# Substitutions in a minibinder against a fungal DUF1857 protein

The starting design was an 84-residue minibinder that sat against a DUF1857-domain-containing protein from leotiomyceta, using its first helix, the end of its third helix and the loop that follows. All structures and outcomes described here were computed from predicted complexes and an assessment of their interfaces, not measured.

Target sequence: MVVIYTSTTVPINSSNDTDPLTSADFWKVLEHKCRNPVAFVKPITACRIIREEHDDQTGQLTSLTRAVTLNGEEAEIEEVAVLKKPVMVSFTIPSTGTLITNILSRGAEEADIYMVSTYEWHHPDVEEGSDEHEMLTDYYWKMSSETVKHTVDIAKQLSREGKIANL

Starting design: GLNYEAYDDESKYFIDNLINLSALIIKNKGGEEFLESSGETPVEKVVKIVKKVHRKLQFAPFGFDEEEKEELAEIAIEKWKEQN

Predicted starting complex, target first:
Amino acid sequence: MVVIYTSTTVPINSSNDTDPLTSADFWKVLEHKCRNPVAFVKPITACRIIREEHDDQTGQLTSLTRAVTLNGEEAEIEEVAVLKKPVMVSFTIPSTGTLITNILSRGAEEADIYMVSTYEWHHPDVEEGSDEHEMLTDYYWKMSSETVKHTVDIAKQLSREGKIANL
Amino acid sequence: GLNYEAYDDESKYFIDNLINLSALIIKNKGGEEFLESSGETPVEKVVKIVKKVHRKLQFAPFGFDEEEKEELAEIAIEKWKEQN
């Protein structure tokens, strides 16, 4: 039985950006992604919202349960997103035990913001220390980095198109 | 059919891992003894492996039709042969 952990950090803004994203705008993108993962997560081909929960005092979305379809397959997978505005979204897949976090992290200056993600992948049929364990680990490190970069790229595209205000 | 050279680098990386993991599973199941055992053809057996590995790779960014899965199975068999 193997559990594989990976993490990655992608800067949201660069020194070359003429119109850097704010923390507030990026959080709106992360919240939008919870409801609309198809554009952000390549294997997700369809998404249906089962329920949402909101904080009674603030009205903020605190939890979202969704059914997603992977790669056009008919079977749906249930995912639970927990939102801790303005810092973190966690995704749990109860059927597999997968845990994924998307973290909005700050550096030294206000425009120094990063998307940090952590991943926990459960492979109960994989032997610890096997070649399969090593290959999956390398795969997950590479693909998690690409996924987070893709999310940041989309957020920047939405900003250039003036679409974040309408999320 | 499968047109590997048309894929971008990220897609090729996924395809390479699918092939390599499938070839590893052929080896772990007994290699030639597994492939030549009674019942299904070698390609039919390895298509089942490709499908299982595809489900296992949780960042699998796309899927394949049955013809493409058969091509991937053939490639995985050739990959296993090269290494054994």

On binder helix 1, Glu10 formed a salt bridge with target Lys42, while Tyr13, Phe14 and Asn17 gathered around target Tyr139. Farther along, binder Leu21 and Leu24 lay across target Asp131, Glu132 and Met135. At the end of helix 3, binder Lys56 paired with target Asp125 and Glu132. In the adjoining loop, Leu57 rested on target Tyr139, Gln58 met target Trp121 and Tyr140, and Phe59 occupied a largely aromatic pocket in the target. This design served as the first lead.

## 1. Glu10Arg

Glu10Arg left predicted binding essentially unchanged. On helix 1, the binder's glutamate had paired with target Lys42 but lay close to the negative charge of target Glu146. Arginine reversed the arrangement, bridging to Glu146 while approaching the positive Lys42. Because the target presents both charges here, the substitution probably exchanged one mix of attraction and repulsion for another. It was not kept.

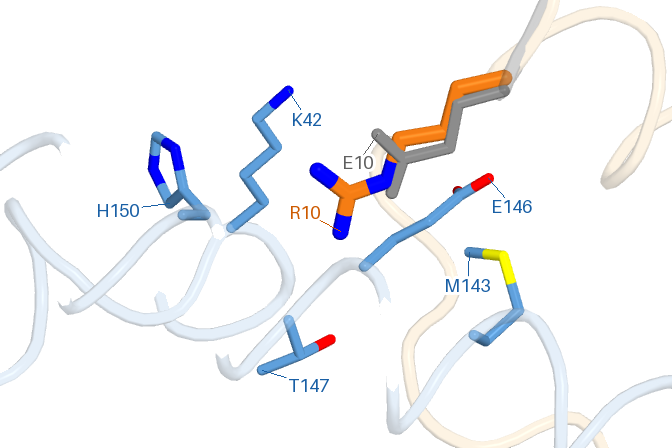
Glu10Arg is shown with the old side chain in gray, the new one in orange and target residues, including Lys42, Met143 and Glu146, in blue. Dashes in these pictures mark polar contacts in a single prediction; some don't hold up in repeat predictions, and the text doesn't count them.

## 2. Asn17Tyr + Lys56Asn

Asn17Tyr + Lys56Asn scored about level with the current lead, which stayed in place. At binder position 56, the short, neutral asparagine lost the salt bridges to target Asp125 and Glu132 and only grazed the surface. On helix 1, the new tyrosine kept the contact with target Tyr139 and extended onto Met135 and Leu136. The added packing may have offset the lost charge pairing, although neither substitution was examined alone.

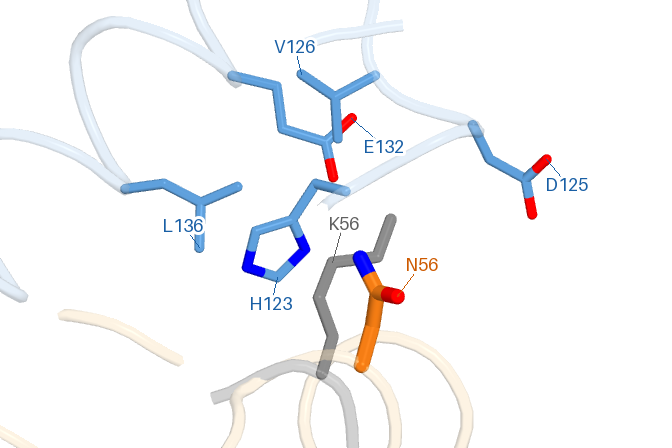
Lys56Asn is shown beside target His123, Asp125, Glu132 and Leu136.

## 3. Lys56Ala

With Lys56Ala, predicted binding was weaker, and the substitution was dropped. The binder's lysine had laid its hydrocarbon stem against target His123 and Leu136, paired its charged tip with Asp125 and Glu132, and hydrogen-bonded through its backbone to Tyr140. Alanine retained only glancing contact. A new hydrogen bond from binder Asn28 to target Glu132 apparently did not make up the loss.

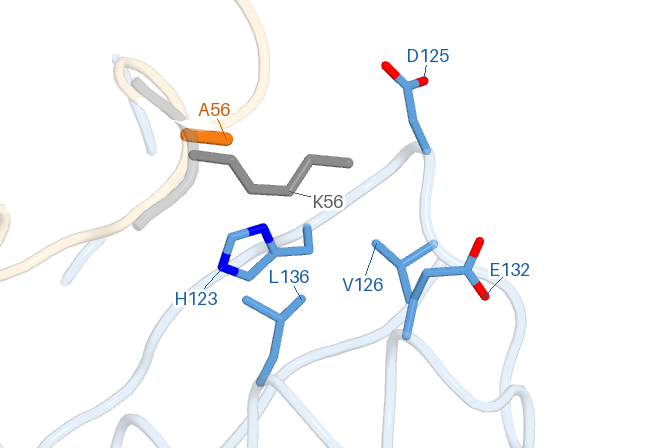
Lys56Ala appears with target His123, Asp125, Val126, Glu132 and Leu136.

## 4. Phe62Tyr

Phe62Tyr made no appreciable difference to the score and was not adopted. This binder loop residue lay at the rim of the interface, just brushing target Asn71. After the substitution, the backbones of binder Tyr62 and Gly63 hydrogen-bonded to Asn71. Such peripheral bonds may add little because water can satisfy the same groups.

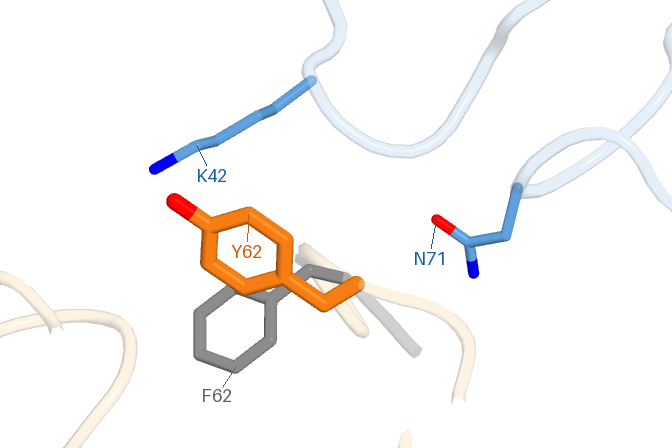
Phe62Tyr is shown near target Lys42 and Asn71.

## 5. Thr41Gly

The Thr41Gly design was predicted to bind about as tightly as the current lead and did not replace it. Binder position 41 lay in a loop away from the interface, where neither threonine nor glycine made a lasting contact with the target. There was presumably little interaction to gain or lose.

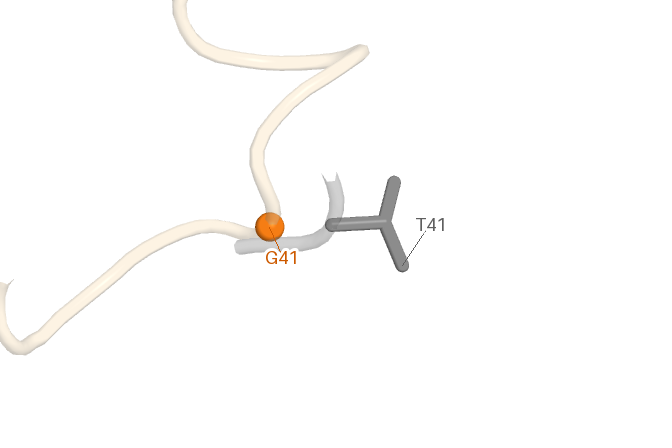
Thr41Gly is shown with no target residue near enough to be drawn.

## 6. Tyr13Gln + Phe62Gly

Tyr13Gln + Phe62Gly was far inferior by the score and was discarded. Binder Tyr13 had pressed against target Tyr139, Lys142 and Met143 and hydrogen-bonded to the backbone of Asp138, whereas binder Phe62 had hardly engaged the target. The variant could not be placed reliably, so its contacts are unknown. Loss of the tyrosine's packing is a plausible cause, but glycine may also have loosened the binding loop.

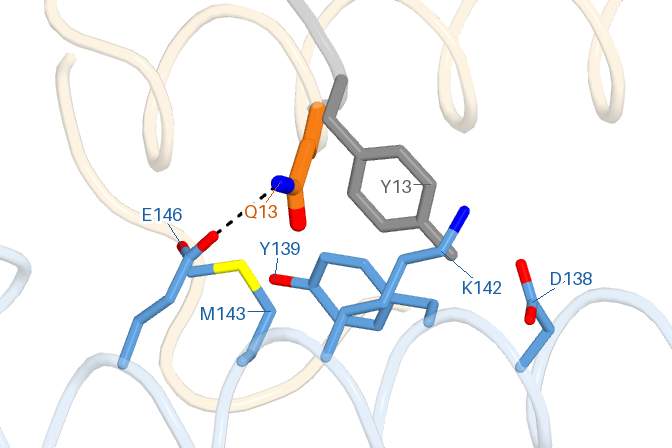
Tyr13Gln is shown among target Asp138, Tyr139, Lys142, Met143 and Glu146.

## 7. Tyr13Gln + Leu21Val

Predicted binding was much weaker with Tyr13Gln + Leu21Val, and the current lead stood. Binder Gln13 kept only the contact with target Lys142, and the shorter Val21 reached target Met135 but no longer Glu132. Elsewhere on helix 1, Glu10 lost its salt bridge to target Lys42 and Asn17 came away from target Tyr139. The helix as a whole appeared less well seated, though the share due to each substitution could not be separated.

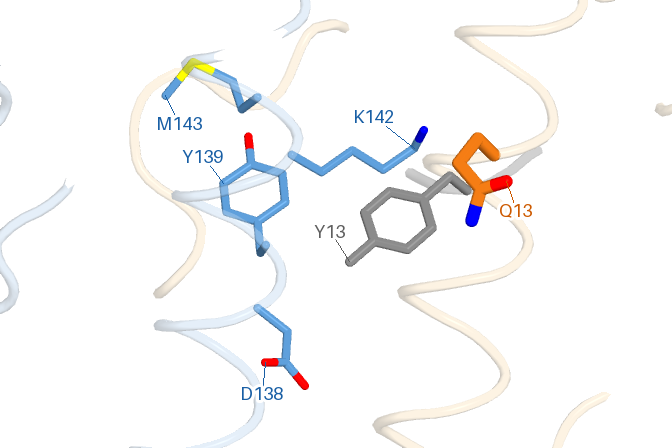
Tyr13Gln appears against target Asp138, Tyr139, Lys142 and Met143.

## 8. Lys56Met + Gln58Val

Lys56Met + Gln58Val produced no clear change in predicted binding and was not carried forward. Binder Met56 gave up the salt bridges but, unlike alanine, preserved the packing against target Leu136 and the backbone hydrogen bond to Tyr140. Binder Val58 lost the hydrogen bond to target Thr98 while staying against Trp121 and Tyr140. The retained packing, with new contacts such as binder Leu21 on target Leu136, may have balanced the polar losses.

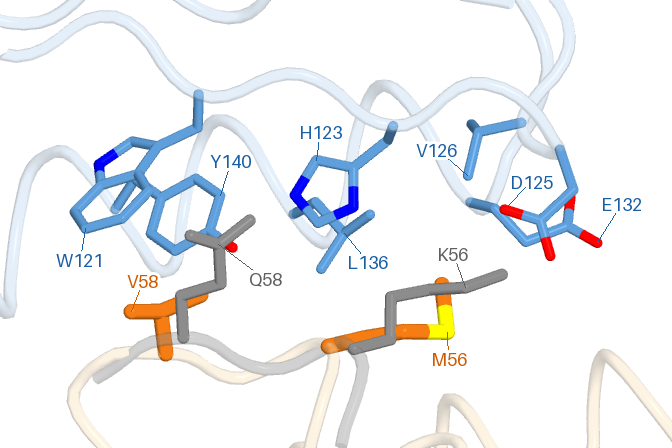
Lys56Met + Gln58Val is shown with target Trp121, Asp125, Glu132, Leu136 and Tyr140.

## 9. Phe59Gln + Phe62Leu

By the score, Phe59Gln + Phe62Leu was comparable to the current lead, which was retained. Binder Phe59 had contacted target Tyr119, Trp121, Tyr139, Tyr140, Met143, Ser144 and Thr147. Glutamine packed only against Trp121 and Met143, but added a hydrogen bond to Thr147. Binder Leu62 remained marginal beside target Asn71. The result suggested that the pocket, despite its aromatic lining, did not require an aromatic partner.

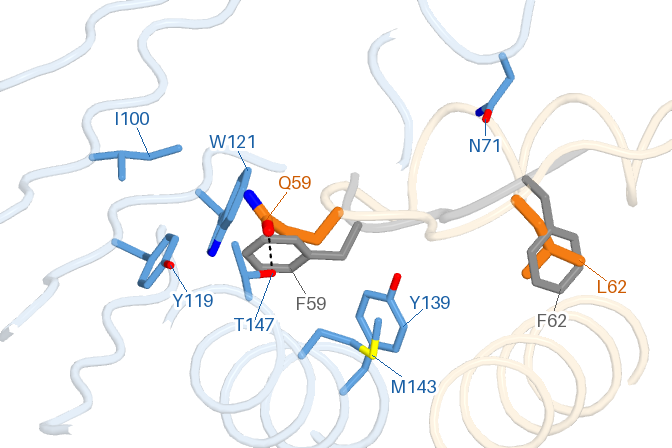
Phe59Gln + Phe62Leu is shown with target Asn71, Trp121, Tyr139, Met143 and Thr147.

## 10. Asn17Arg + Leu21Ala

The Asn17Arg + Leu21Ala design was predicted to bind far more weakly and was rejected. Binder Asn17 had rested on target Tyr139, and binder Leu21 on target Glu132 and Met135. No dependable arrangement of the new complex emerged. Alanine would remove nonpolar surface from helix 1, and a long, charged arginine might fit poorly beside Tyr139, but both explanations remain conjecture.

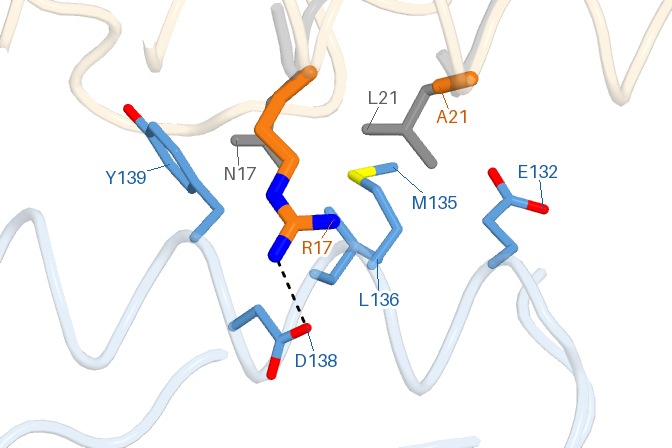
Asn17Arg + Leu21Ala appears alongside target Glu132, Met135, Leu136, Asp138 and Tyr139.

## 11. Phe59Asn

Phe59Asn made predicted binding stronger, and this design became the current lead. The binder's asparagine touched less of the pocket than phenylalanine had, but stayed against target Trp121, Tyr139 and Tyr140 and hydrogen-bonded to Tyr139 through its side chain instead of its backbone. Neighboring binder Gln58 gained a hydrogen bond to the backbone of target His122. A more compact residue may have let the loop settle more comfortably against the target.

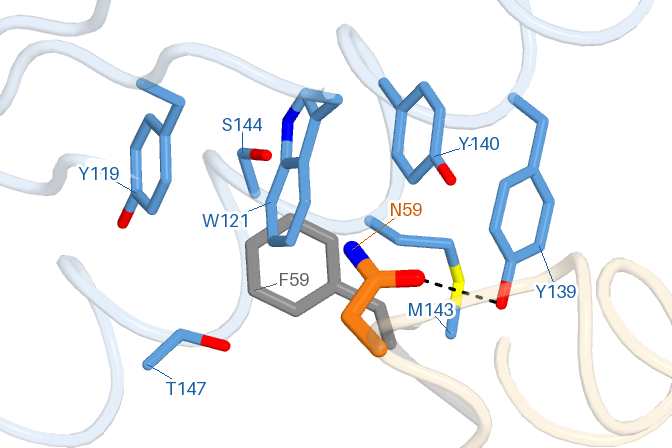
Phe59Asn is shown among target Tyr119, Trp121, Tyr139, Tyr140 and Met143.

## 12. Phe62Val

Added to the Asn59 lead, Phe62Val was inferior by the score and was not kept. Valine, like phenylalanine, only skimmed target Asn71, so its own contacts did not explain the result. Nearby, binder Asn59 traded its side-chain hydrogen bond to target Tyr139 for a backbone one and lost contact with Tyr140. The β-branched valine may therefore have acted indirectly, by altering the shape of the loop.

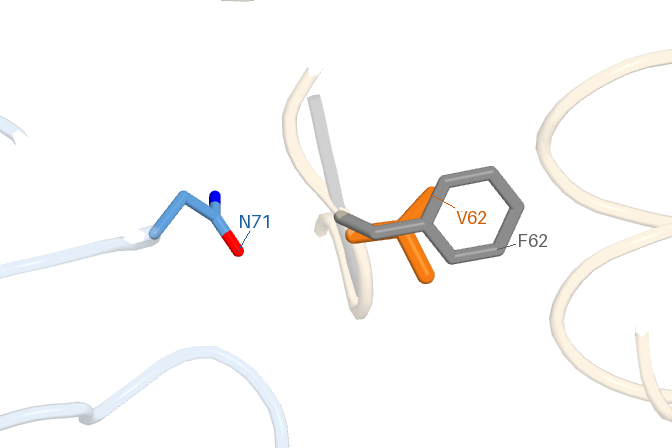
Phe62Val is shown next to target Asn71.

## 13. Glu10His + Gln58Trp

Glu10His + Gln58Trp weakened predicted binding, leaving the current lead unchanged. Binder His10 hydrogen-bonded to target Glu146 but lacked the salt bridge to Lys42. Binder Trp58 packed against target Leu70, Ile100 and Trp121, giving up the glutamine's hydrogen bonds to Thr98, His122 and Tyr140. Binder Asn59 also left target Tyr139 and Tyr140 and bonded to Thr147. The bulky indole may have displaced the loop, although a contribution from His10 could not be excluded.

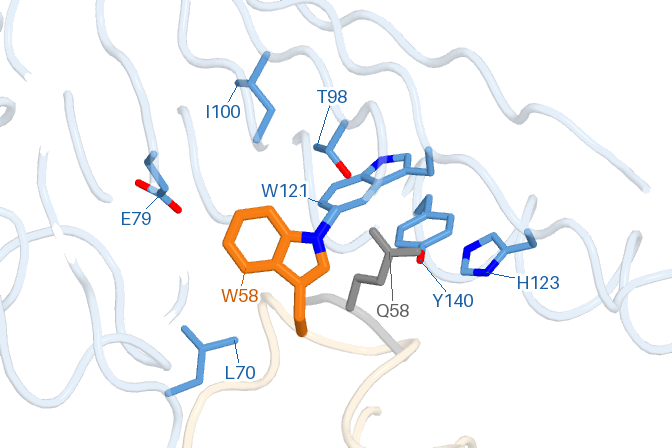
Gln58Trp appears with target Leu70, Thr98, Ile100, Trp121 and Tyr140.

## 14. Lys56Arg

With Lys56Arg, the binder was predicted to bind more weakly, so lysine was retained. Arginine formed salt bridges with target Asp125 and Glu132, where the current lead's lysine paired only with Glu132, and it kept the backbone hydrogen bond to Tyr140. It stayed against target Leu136 and gained packing on Val126 and Glu132, but left His123. These contacts did not readily account for the decline, and conserving the charge was evidently not sufficient.

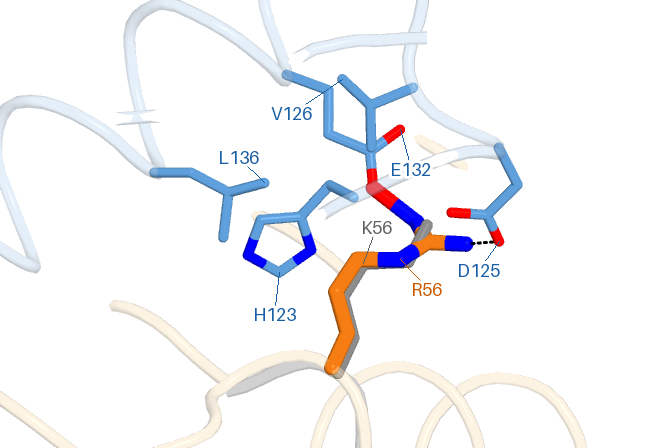
Lys56Arg is shown facing target His123, Asp125, Val126, Glu132 and Leu136.

## 15. Phe14Asp + Ala60Trp

Phe14Asp + Ala60Trp scored far below the current lead and was set aside. Binder Phe14 had leaned on target Tyr139, and binder Ala60 had lightly touched target Pro43 and Tyr139. The variant's placement was too uncertain for contacts to be read. Aspartate would put a charge where an aromatic ring had packed, and tryptophan might crowd the loop, so either could have disrupted the fit around Tyr139.

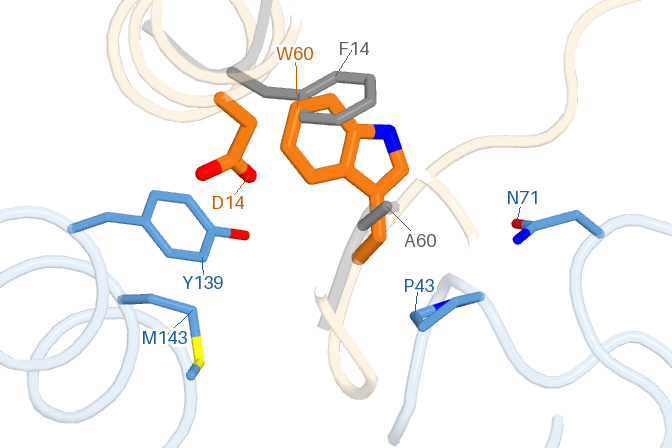
Phe14Asp + Ala60Trp is shown with target Pro43, Asn71, Tyr139 and Met143.

## 16. Asn17Thr + Asn59Leu

The Asn17Thr + Asn59Leu design was predicted to bind more tightly and became the current lead. Binder Thr17 lay against target Tyr139, as asparagine had. Binder Leu59 kept the contact with target Trp121 and shifted from Tyr139 and Tyr140 to Met143 and Ser144. Binder Tyr13 gained a hydrogen bond to the backbone of target Tyr139, while binder Gln58 bonded to that tyrosine through its own backbone and released target Thr98 and His122.

Leucine plausibly suited the pocket by offering nonpolar surface without the bulk of phenylalanine. Because the substitutions arrived together, however, the gain could not be assigned to either.

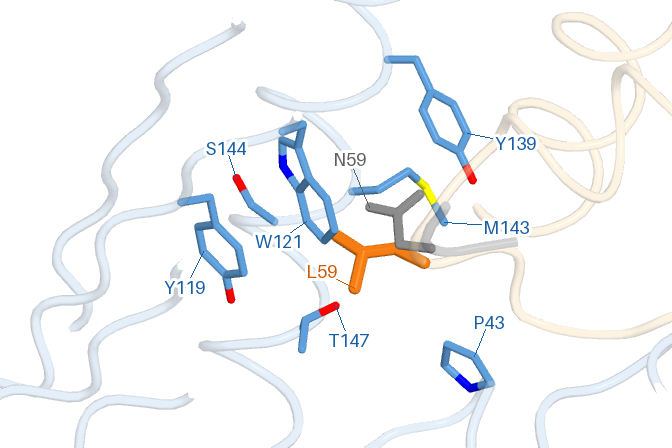
Asn59Leu appears among target Trp121, Tyr139, Met143, Ser144 and Thr147.

## 17. Pro61Asn

Predicted binding was weaker after Pro61Asn, which was not carried forward. The proline in the binder loop had packed against target Lys42 and Met143, whereas asparagine made only faint contact with these residues and with Pro43 and Asn71. Proline also restricts the backbone, so its removal probably cost loop rigidity as well as nonpolar contact.

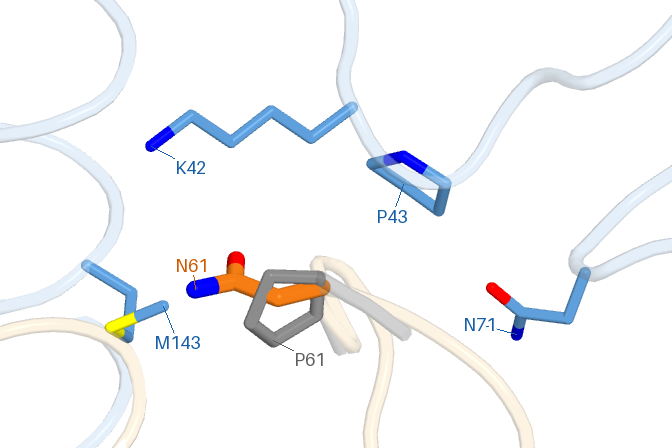
Pro61Asn is shown near target Lys42, Pro43, Asn71 and Met143.

## 18. Tyr13Lys + His54Thr

Tyr13Lys + His54Thr left the score about the same and did not displace the current lead. Binder Lys13 lost the tyrosine's hydrogen bonds to the target backbone, but lay along target Asp138, Tyr139, Lys142 and Met143 and formed a salt bridge with Asp138. On binder helix 3, Thr54 lost the histidine's contact with target Asn71. Lysine's long chain appeared to cover the surface that glutamine had largely vacated in design 7, suggesting that reach mattered more than aromaticity at position 13.

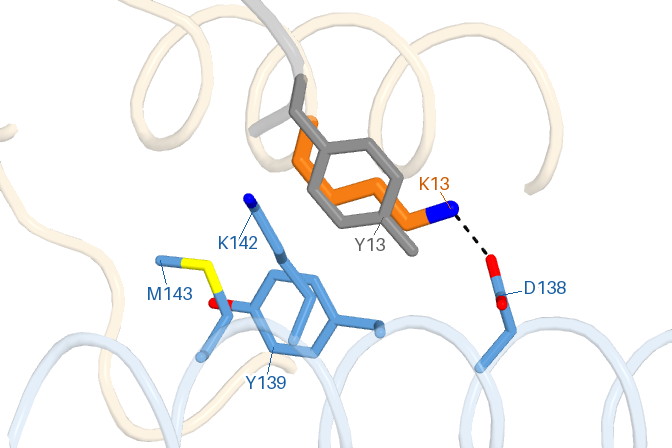
Tyr13Lys is shown against target Asp138, Tyr139, Lys142 and Met143.

## The final design and the target's preferences

Design 16 was the best overall. It differed from the start by Asn17Thr + Phe59Leu, was far superior to it by the score, and had a confidently predicted interface.

Final design: GLNYEAYDDESKYFIDTLINLSALIIKNKGGEEFLESSGETPVEKVVKIVKKVHRKLQLAPFGFDEEEKEELAEIAIEKWKEQN

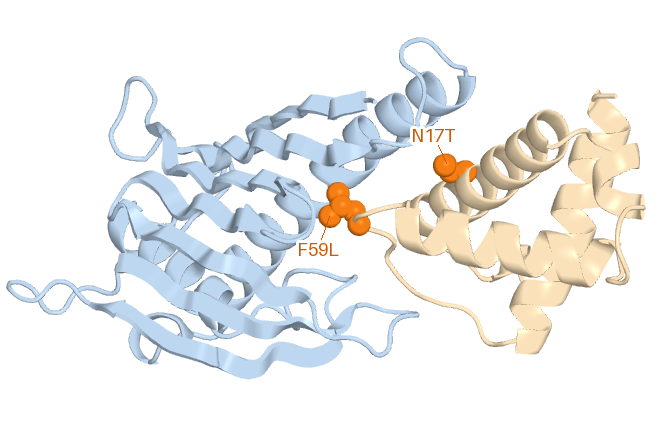
The whole final complex is shown with the target in pale blue, the binder in pale orange and the side chains that differ from the start as orange spheres.

The predictions favored a binder that surrounds target Tyr139, with Tyr13, Phe14 and Thr17 packing from helix 1, Leu57 packing from the loop, and the backbones of Gln58 and Ala60 supplying hydrogen bonds. Binder position 13 suited a side chain long enough to lie along the target helix, either tyrosine or, in one paired design, lysine. Binder Leu21 and Leu24 extended nonpolar contact toward target Glu132, while position 10 accepted either charge.

At binder position 56, beside the target's acidic patch, lysine was preferred to alanine or arginine, and methionine and asparagine were tolerated alongside other substitutions. In the binder loop, the predictions favored a moderately sized residue such as glutamine at 58, proline at 61, and a compact side chain at 59 against target Trp121, namely asparagine or, better still when paired with Thr17, leucine.

The predictions argued against valine at binder position 62 and against the designs carrying tryptophan at 58 or 60. The largest predicted losses all came from paired substitutions that cut back a packing residue on helix 1, at position 13, 14 or 21, making this the clearest kind of change to avoid.